The target is the co-chaperonin GroES from Alcanivorax borkumensis.

Target sequence: MSIRPLHDRVLVRREEEETKSAGGIVLPGSAAEKPSRGEVIAVGNGKITENGDVRPLDVKAGDTVIFGQYSGSTVKVEGEELLIMSEAEILAVVED

Starting minibinder sequence: SEEARRAIRESIRIIKAAAIYKIRRMLRQALDGTISPRQAIAEIREIYEVFRKQAGPYGEKSPEARRQYLEAEREVREEMEEAIRRVREAAAQ

In silico complex, binder last:
């Protein structure tokens, strides 16, 4: 089963990032307050404008993106938790 | 903690910077004719609303974070208002 986001929606796999002590304990605090990173898995066909035209998105599958901690909705795809969000919720694309 | 306070401040700053960048890009596209004035204004307003949704929760974490959020919110709102005014000016001539 695969999922294609509609319109300006983007499917993102959140990159897991943890701060651990020497004993492997996850340290709470500052990490939870930082923006998240993730990989774009799929993109919608484009934003539908007020005139009904379709404007392509600025992100594409394979991009690494930065987004806010409170962005997106969780969706489960074949046992994996992914995020679905609008392009507008993406803060940046990571470039080399 | 001080680390959490620093992370909150940086997150608000990054979210603000992204919003301002996107508003300026929409303005540029409206001025060069890539998108219509009406579409640009709609998207600029959406950028501001998304900014509030992304940054607002940080402002609830402390009085300090609230002040930082409100300052960022004012900057983004002023950027939005200026961009909309310029789009309308260009559309009128």

Every structure and outcome here reflects how a computational model saw the interface; none was measured in a lab.

## Variant 1: S36A

S36A left predicted affinity about the same, so the starting design remained the reference, the best design so far. Neither serine nor alanine made a steady target contact from this binder loop position, suggesting that the hydroxyl contributed little here.

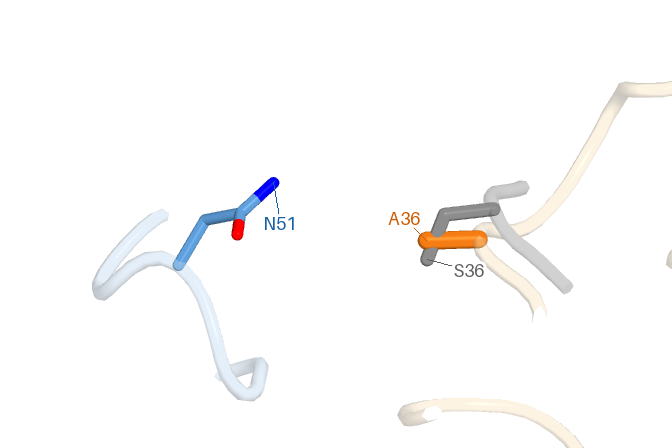
S36A near target N51, with the old side chain in gray, the new one in orange and the target in blue. The close-ups each come from a single predicted structure, whose polar contacts are dashed; the description keeps to bonds found in a majority of the models.

## Variant 2: A19M

A19M, in the binder's first helix, was predicted to bind better and became the reference. Alanine had no lasting contact, whereas the longer methionine just grazed target A88 and L91. It may have extended a hydrophobic patch, though so light a touch is only a partial explanation. Elsewhere, binder Q54 rearranged its contacts with target S71 and E89.

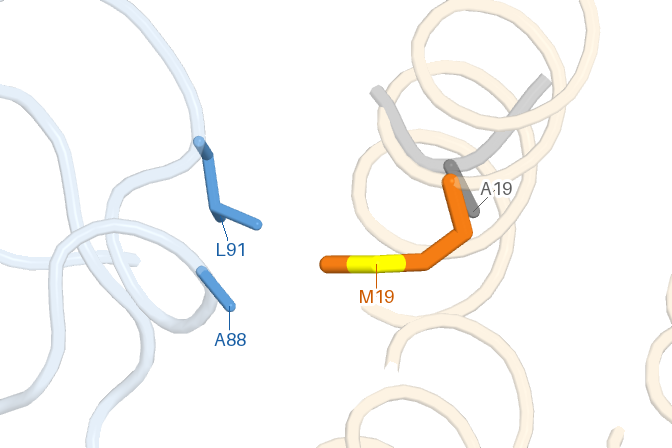
A19M with target A88 and L91.

## Variant 3: A4E + S11L

With A4E + S11L, predicted affinity decreased sharply. In the reference's first helix, A4 brushed target S30 and E33, while S11 hydrogen-bonded to the backbone of E33. The variant could not be placed reliably on the target. Leucine cannot make serine's side-chain hydrogen bond, and glutamate might repel E33, so either mutation could be responsible.

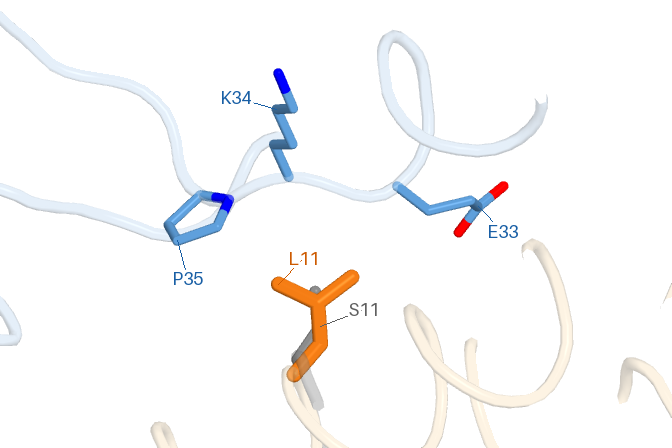
S11L with target E33, K34 and P35.

## Variant 4: R25K + Q39D

R25K + Q39D was superior by the score, and both mutations were carried forward. In the first helix, lysine preserved arginine's salt bridge to target D58. In the second, aspartate kept glutamine's packing against target T49 and its hydrogen bond to the E50 backbone, and added packing against E50 despite their like charges.

Binder I35 also came to rest against target R55, and binder E43 gained a salt bridge to target K47. A closer fit across this region may explain the gain, but neither mutation was tested alone.

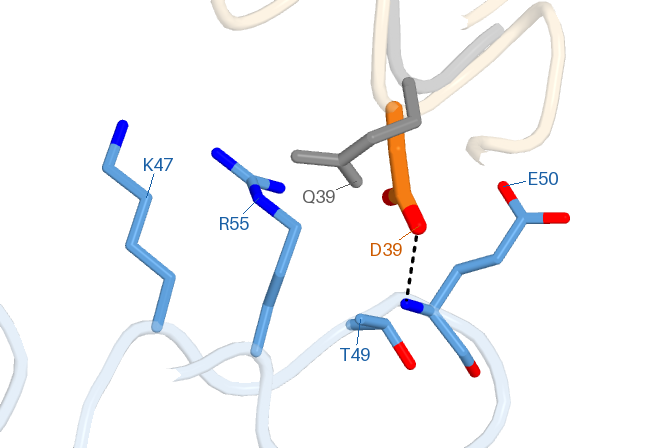
Q39D with target K47, T49, E50 and R55.

## Variant 5: I8V + R38E

I8V + R38E was predicted to bind worse. Valine still packed against target E33 from the first helix. In the second, R38 had packed against target E50 and formed a salt bridge with it, and glutamate did neither. Charge repulsion is a plausible cause, although the smaller valine may also have contributed.

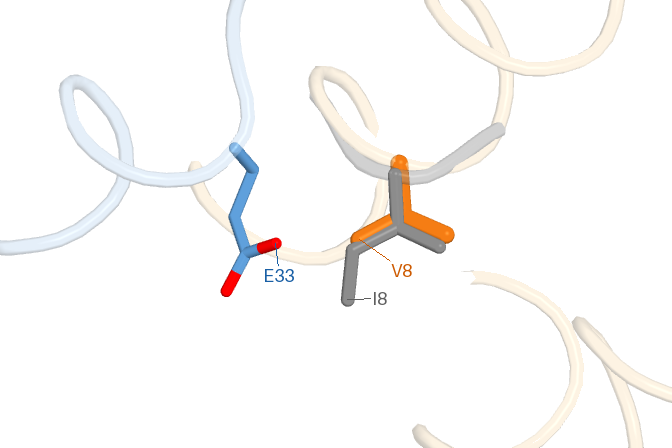
I8V with target E33.

## Variant 6: Q54H

Q54H, in the second helix, was expected to hurt binding badly. Glutamine had hydrogen-bonded to target E89 and to both the backbone and side chain of target S71. Histidine kept the E89 bond and added packing against target Y70, but lost the bonds to S71. Its rigid ring probably could not meet the geometry of this polar site.

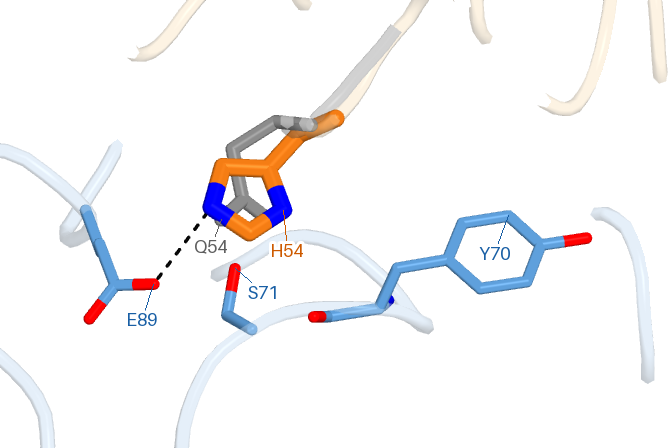
Q54H with target Y70, S71 and E89.

## Variant 7: A18M

A18M was far inferior by the score. Both residues packed against target L91 from the first helix, and binder K22 and E46 even gained contacts with target A88. The contacts do not explain the drop; one possibility is that methionine was too bulky for the space.

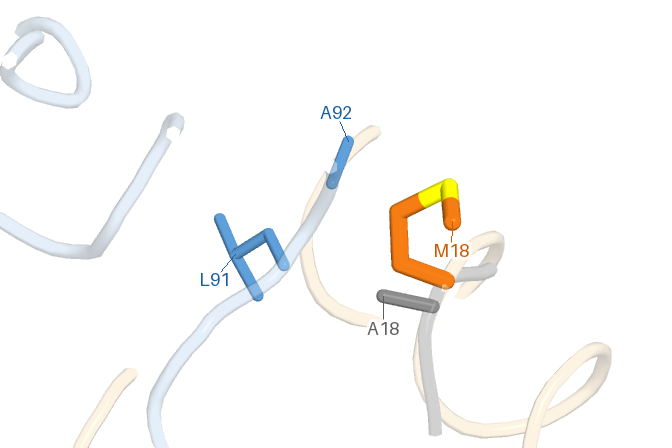
A18M with target L91 and A92.

## Variant 8: S11V + E43K

S11V + E43K was predicted to bind much worse, and no trustworthy bound arrangement emerged. Valine removed the hydroxyl that had bonded to the backbone of target E33. In the second helix, lysine reversed the charge of a glutamate that had formed salt bridges with target K47 and R55. Either change could have disrupted the interface.

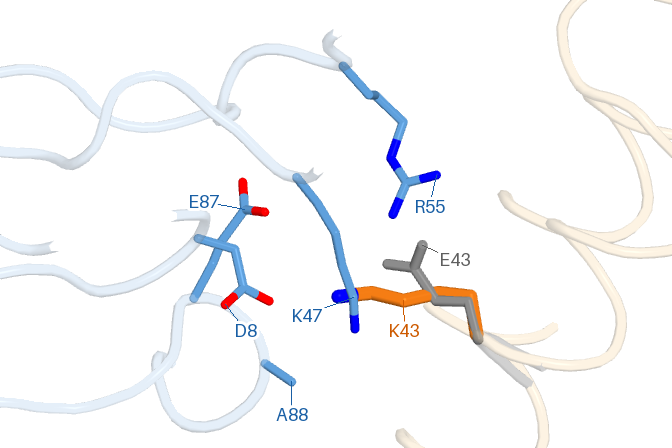
E43K with target D8, K47, R55, E87 and A88.

## Variant 9: R38W

R38W made little difference to predicted affinity and was not kept. Tryptophan packed against target E50 as arginine had, without the salt bridge, while binder K22 and Q54 gained hydrogen bonds to the target backbone. The salt bridge therefore seemed dispensable when packing remained, unlike with R38E, where both were lost.

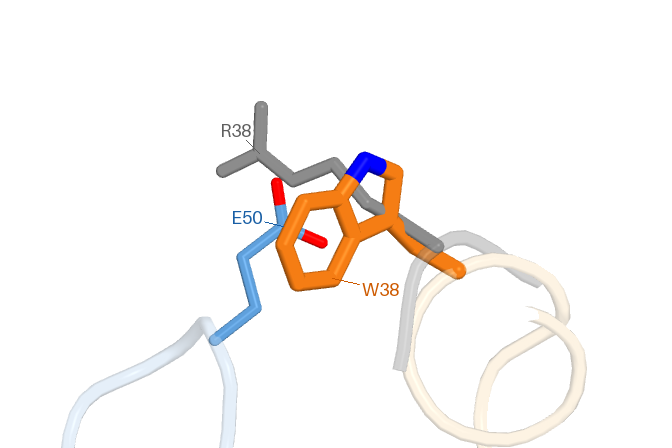
R38W with target E50.

## Variant 10: K22Y

K22Y, in the first helix, caused a large decrease in predicted affinity. Lysine had hydrogen-bonded to the backbone of target E87 and I90. Tyrosine kept the I90 bond and leaned on target A88, but lost E87. A flexible chain tipped with a positive charge probably suits these backbone carbonyls better than an aromatic ring does.

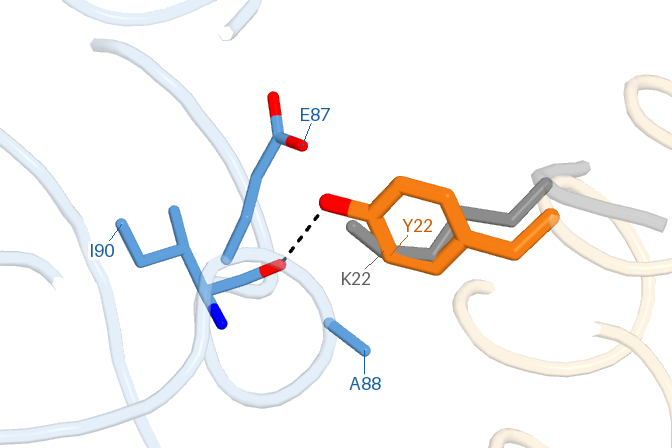
K22Y with target E87, A88 and I90.

## Variant 11: M26F + Q54N

M26F + Q54N increased predicted affinity and became the new reference. In the first helix, phenylalanine only skimmed target R55, as methionine had. Asparagine retained glutamine's hydrogen bonds to target S71 and E89, though it no longer packed against E89.

Binder K53 gained a salt bridge to target E89 and binder E43 gained packing against target R55, while binder K61 stopped packing against target E33. The contrast with histidine suggests that an amide suits position 54, but the improvement belongs to the pair.

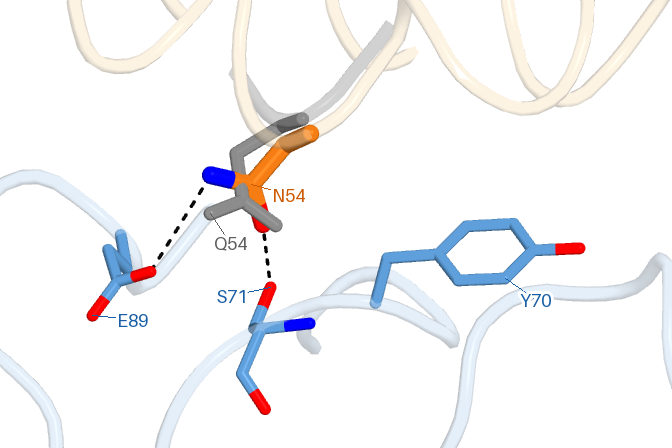
Q54N with target Y70, S71 and E89.

## Variant 12: A7S + Y58F

A7S + Y58F was inferior to the new reference by the score. In the second helix, phenylalanine kept tyrosine's packing against target E33 and Y70 but lost its hydrogen bond to the E33 backbone. Serine added a bond to that backbone from the first helix, apparently without making up for the losses. These also included binder R38's salt bridge to target E50 and binder E43's packing against target R55.

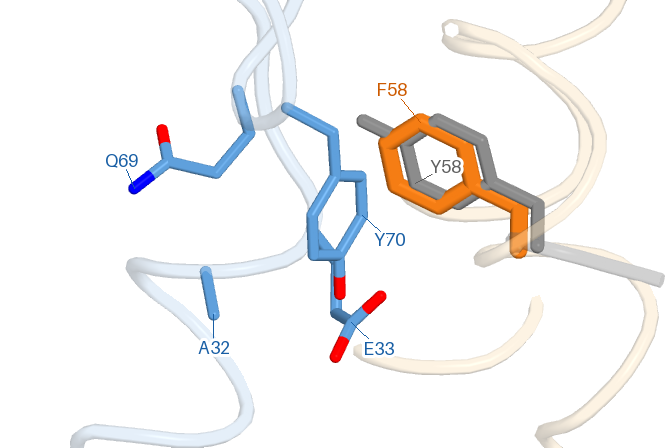
Y58F with target A32, E33, Q69 and Y70.

## Variant 13: I8K + Y58F

I8K + Y58F was predicted to bind far worse. Lysine lay against target E33, as isoleucine had, without forming a salt bridge. Phenylalanine again lacked the backbone hydrogen bond, and binder K61 lost its salt bridge to E33. Weaker polar contacts around E33 may have outweighed new contacts made by binder I14 and K22, though neither mutation can be singled out.

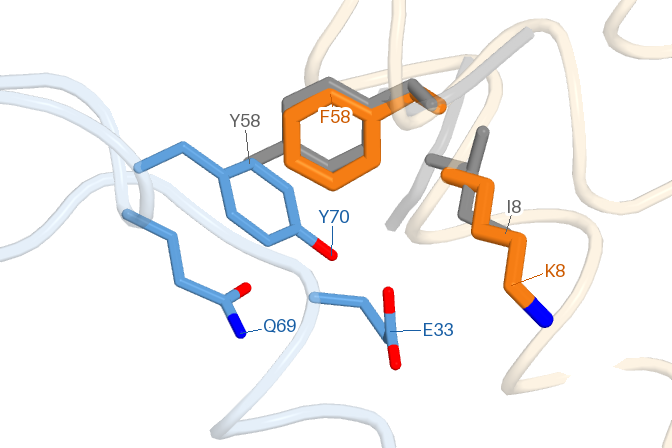
I8K + Y58F with target E33, Q69 and Y70.

## Variant 14: S11Y + K61A

Predicted affinity decreased steeply with S11Y + K61A, and the binder's placement became uncertain. Alanine removed a second-helix lysine that had formed a salt bridge with target E33 and a hydrogen bond with target Y70. Tyrosine may have been too large for serine's spot beside the E33 backbone. As in the earlier S11 variants, an accompanying mutation obscured the cause.

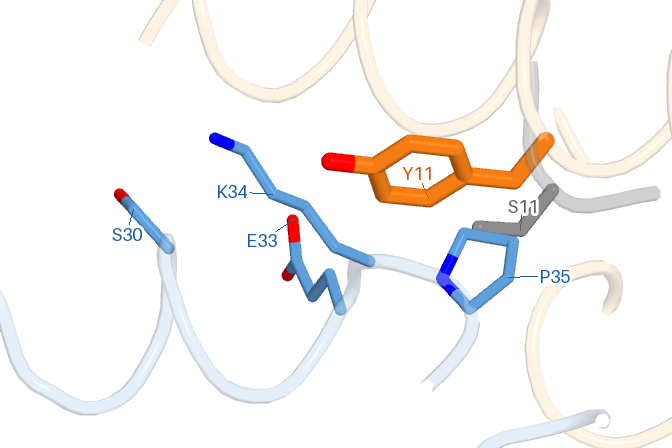
S11Y with target S30, E33, K34 and P35.

## Variant 15: D39M + K61A

D39M + K61A was expected to hurt binding severely. Methionine packed against target T49 and R55 but gave up aspartate's packing and backbone hydrogen bond at target E50. Alanine made none of lysine's contacts with target E33 and Y70. Losing polar contacts at both ends of the second helix could account for the result.

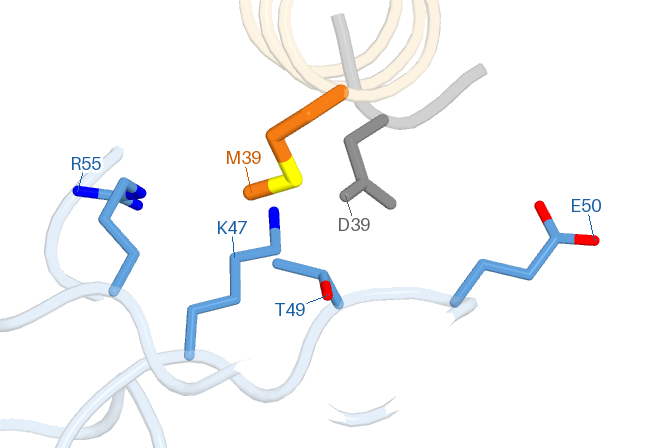
D39M with target K47, T49, E50 and R55.

## Variant 16: K22I + F26S

K22I + F26S was predicted to bind much worse. Isoleucine lost lysine's hydrogen bond to the backbone of target I90 and scarcely reached target A88. Serine lost phenylalanine's faint contact with target R55, and binder E43 stopped packing against target K47 and R55. The result fits the preference for lysine seen with K22Y, although F26S may share responsibility.

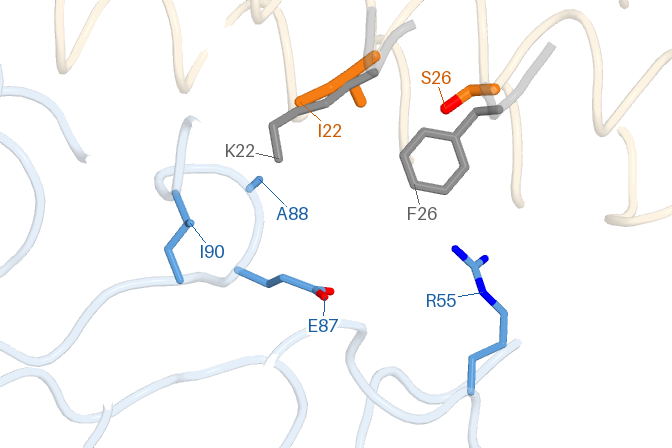
K22I + F26S with target R55, E87, A88 and I90.

## What this target wants from a binder

Variant 11 ranked highest overall. It carried A19M + R25K + M26F + Q39D + Q54N and was predicted to bind far better than the start, with a confidently modelled interface.

Final sequence: SEEARRAIRESIRIIKAAMIYKIRKFLRQALDGTISPRDAIAEIREIYEVFRKNAGPYGEKSPEARRQYLEAEREVREEMEEAIRRVREAAAQ

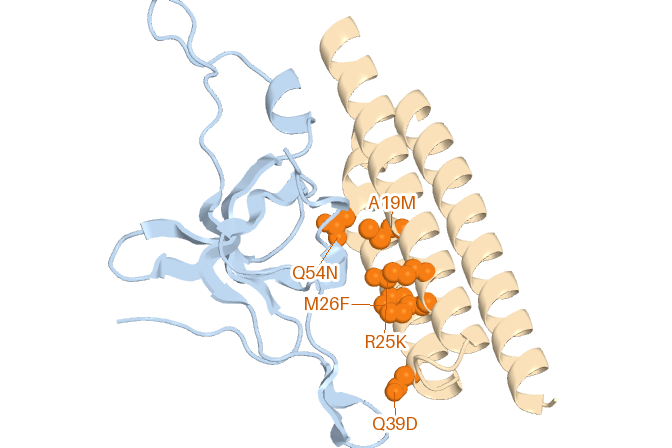
The final complex, with the target in pale blue, the binder in pale orange and side chains that differ from the start as orange spheres.

The predictions favor a two-helix face that hydrogen-bonds to the target's backbone. Single mutations gave the clearest preferences: lysine at binder position 22 for the backbone around target I90, and a small alanine at 18 against target L91, with methionine beside it at 19. At 54, they favor an amide that bonds to target S71 and E89.

Paired mutations suggest, less directly, keeping binder S11, Y58 and K61 around target E33, an acidic residue at 43 facing target K47 and R55, and a residue at 39 that can bond to the backbone of target E50. Binder I15, V50 and P57 supplied nonpolar packing but were never varied.

The predictions disfavor methionine at binder position 18, tyrosine at 22 and histidine at 54. More tentatively, they argue against enlarging S11, reversing the charge at 38 or 43, and stripping the polar groups from 58 and 61.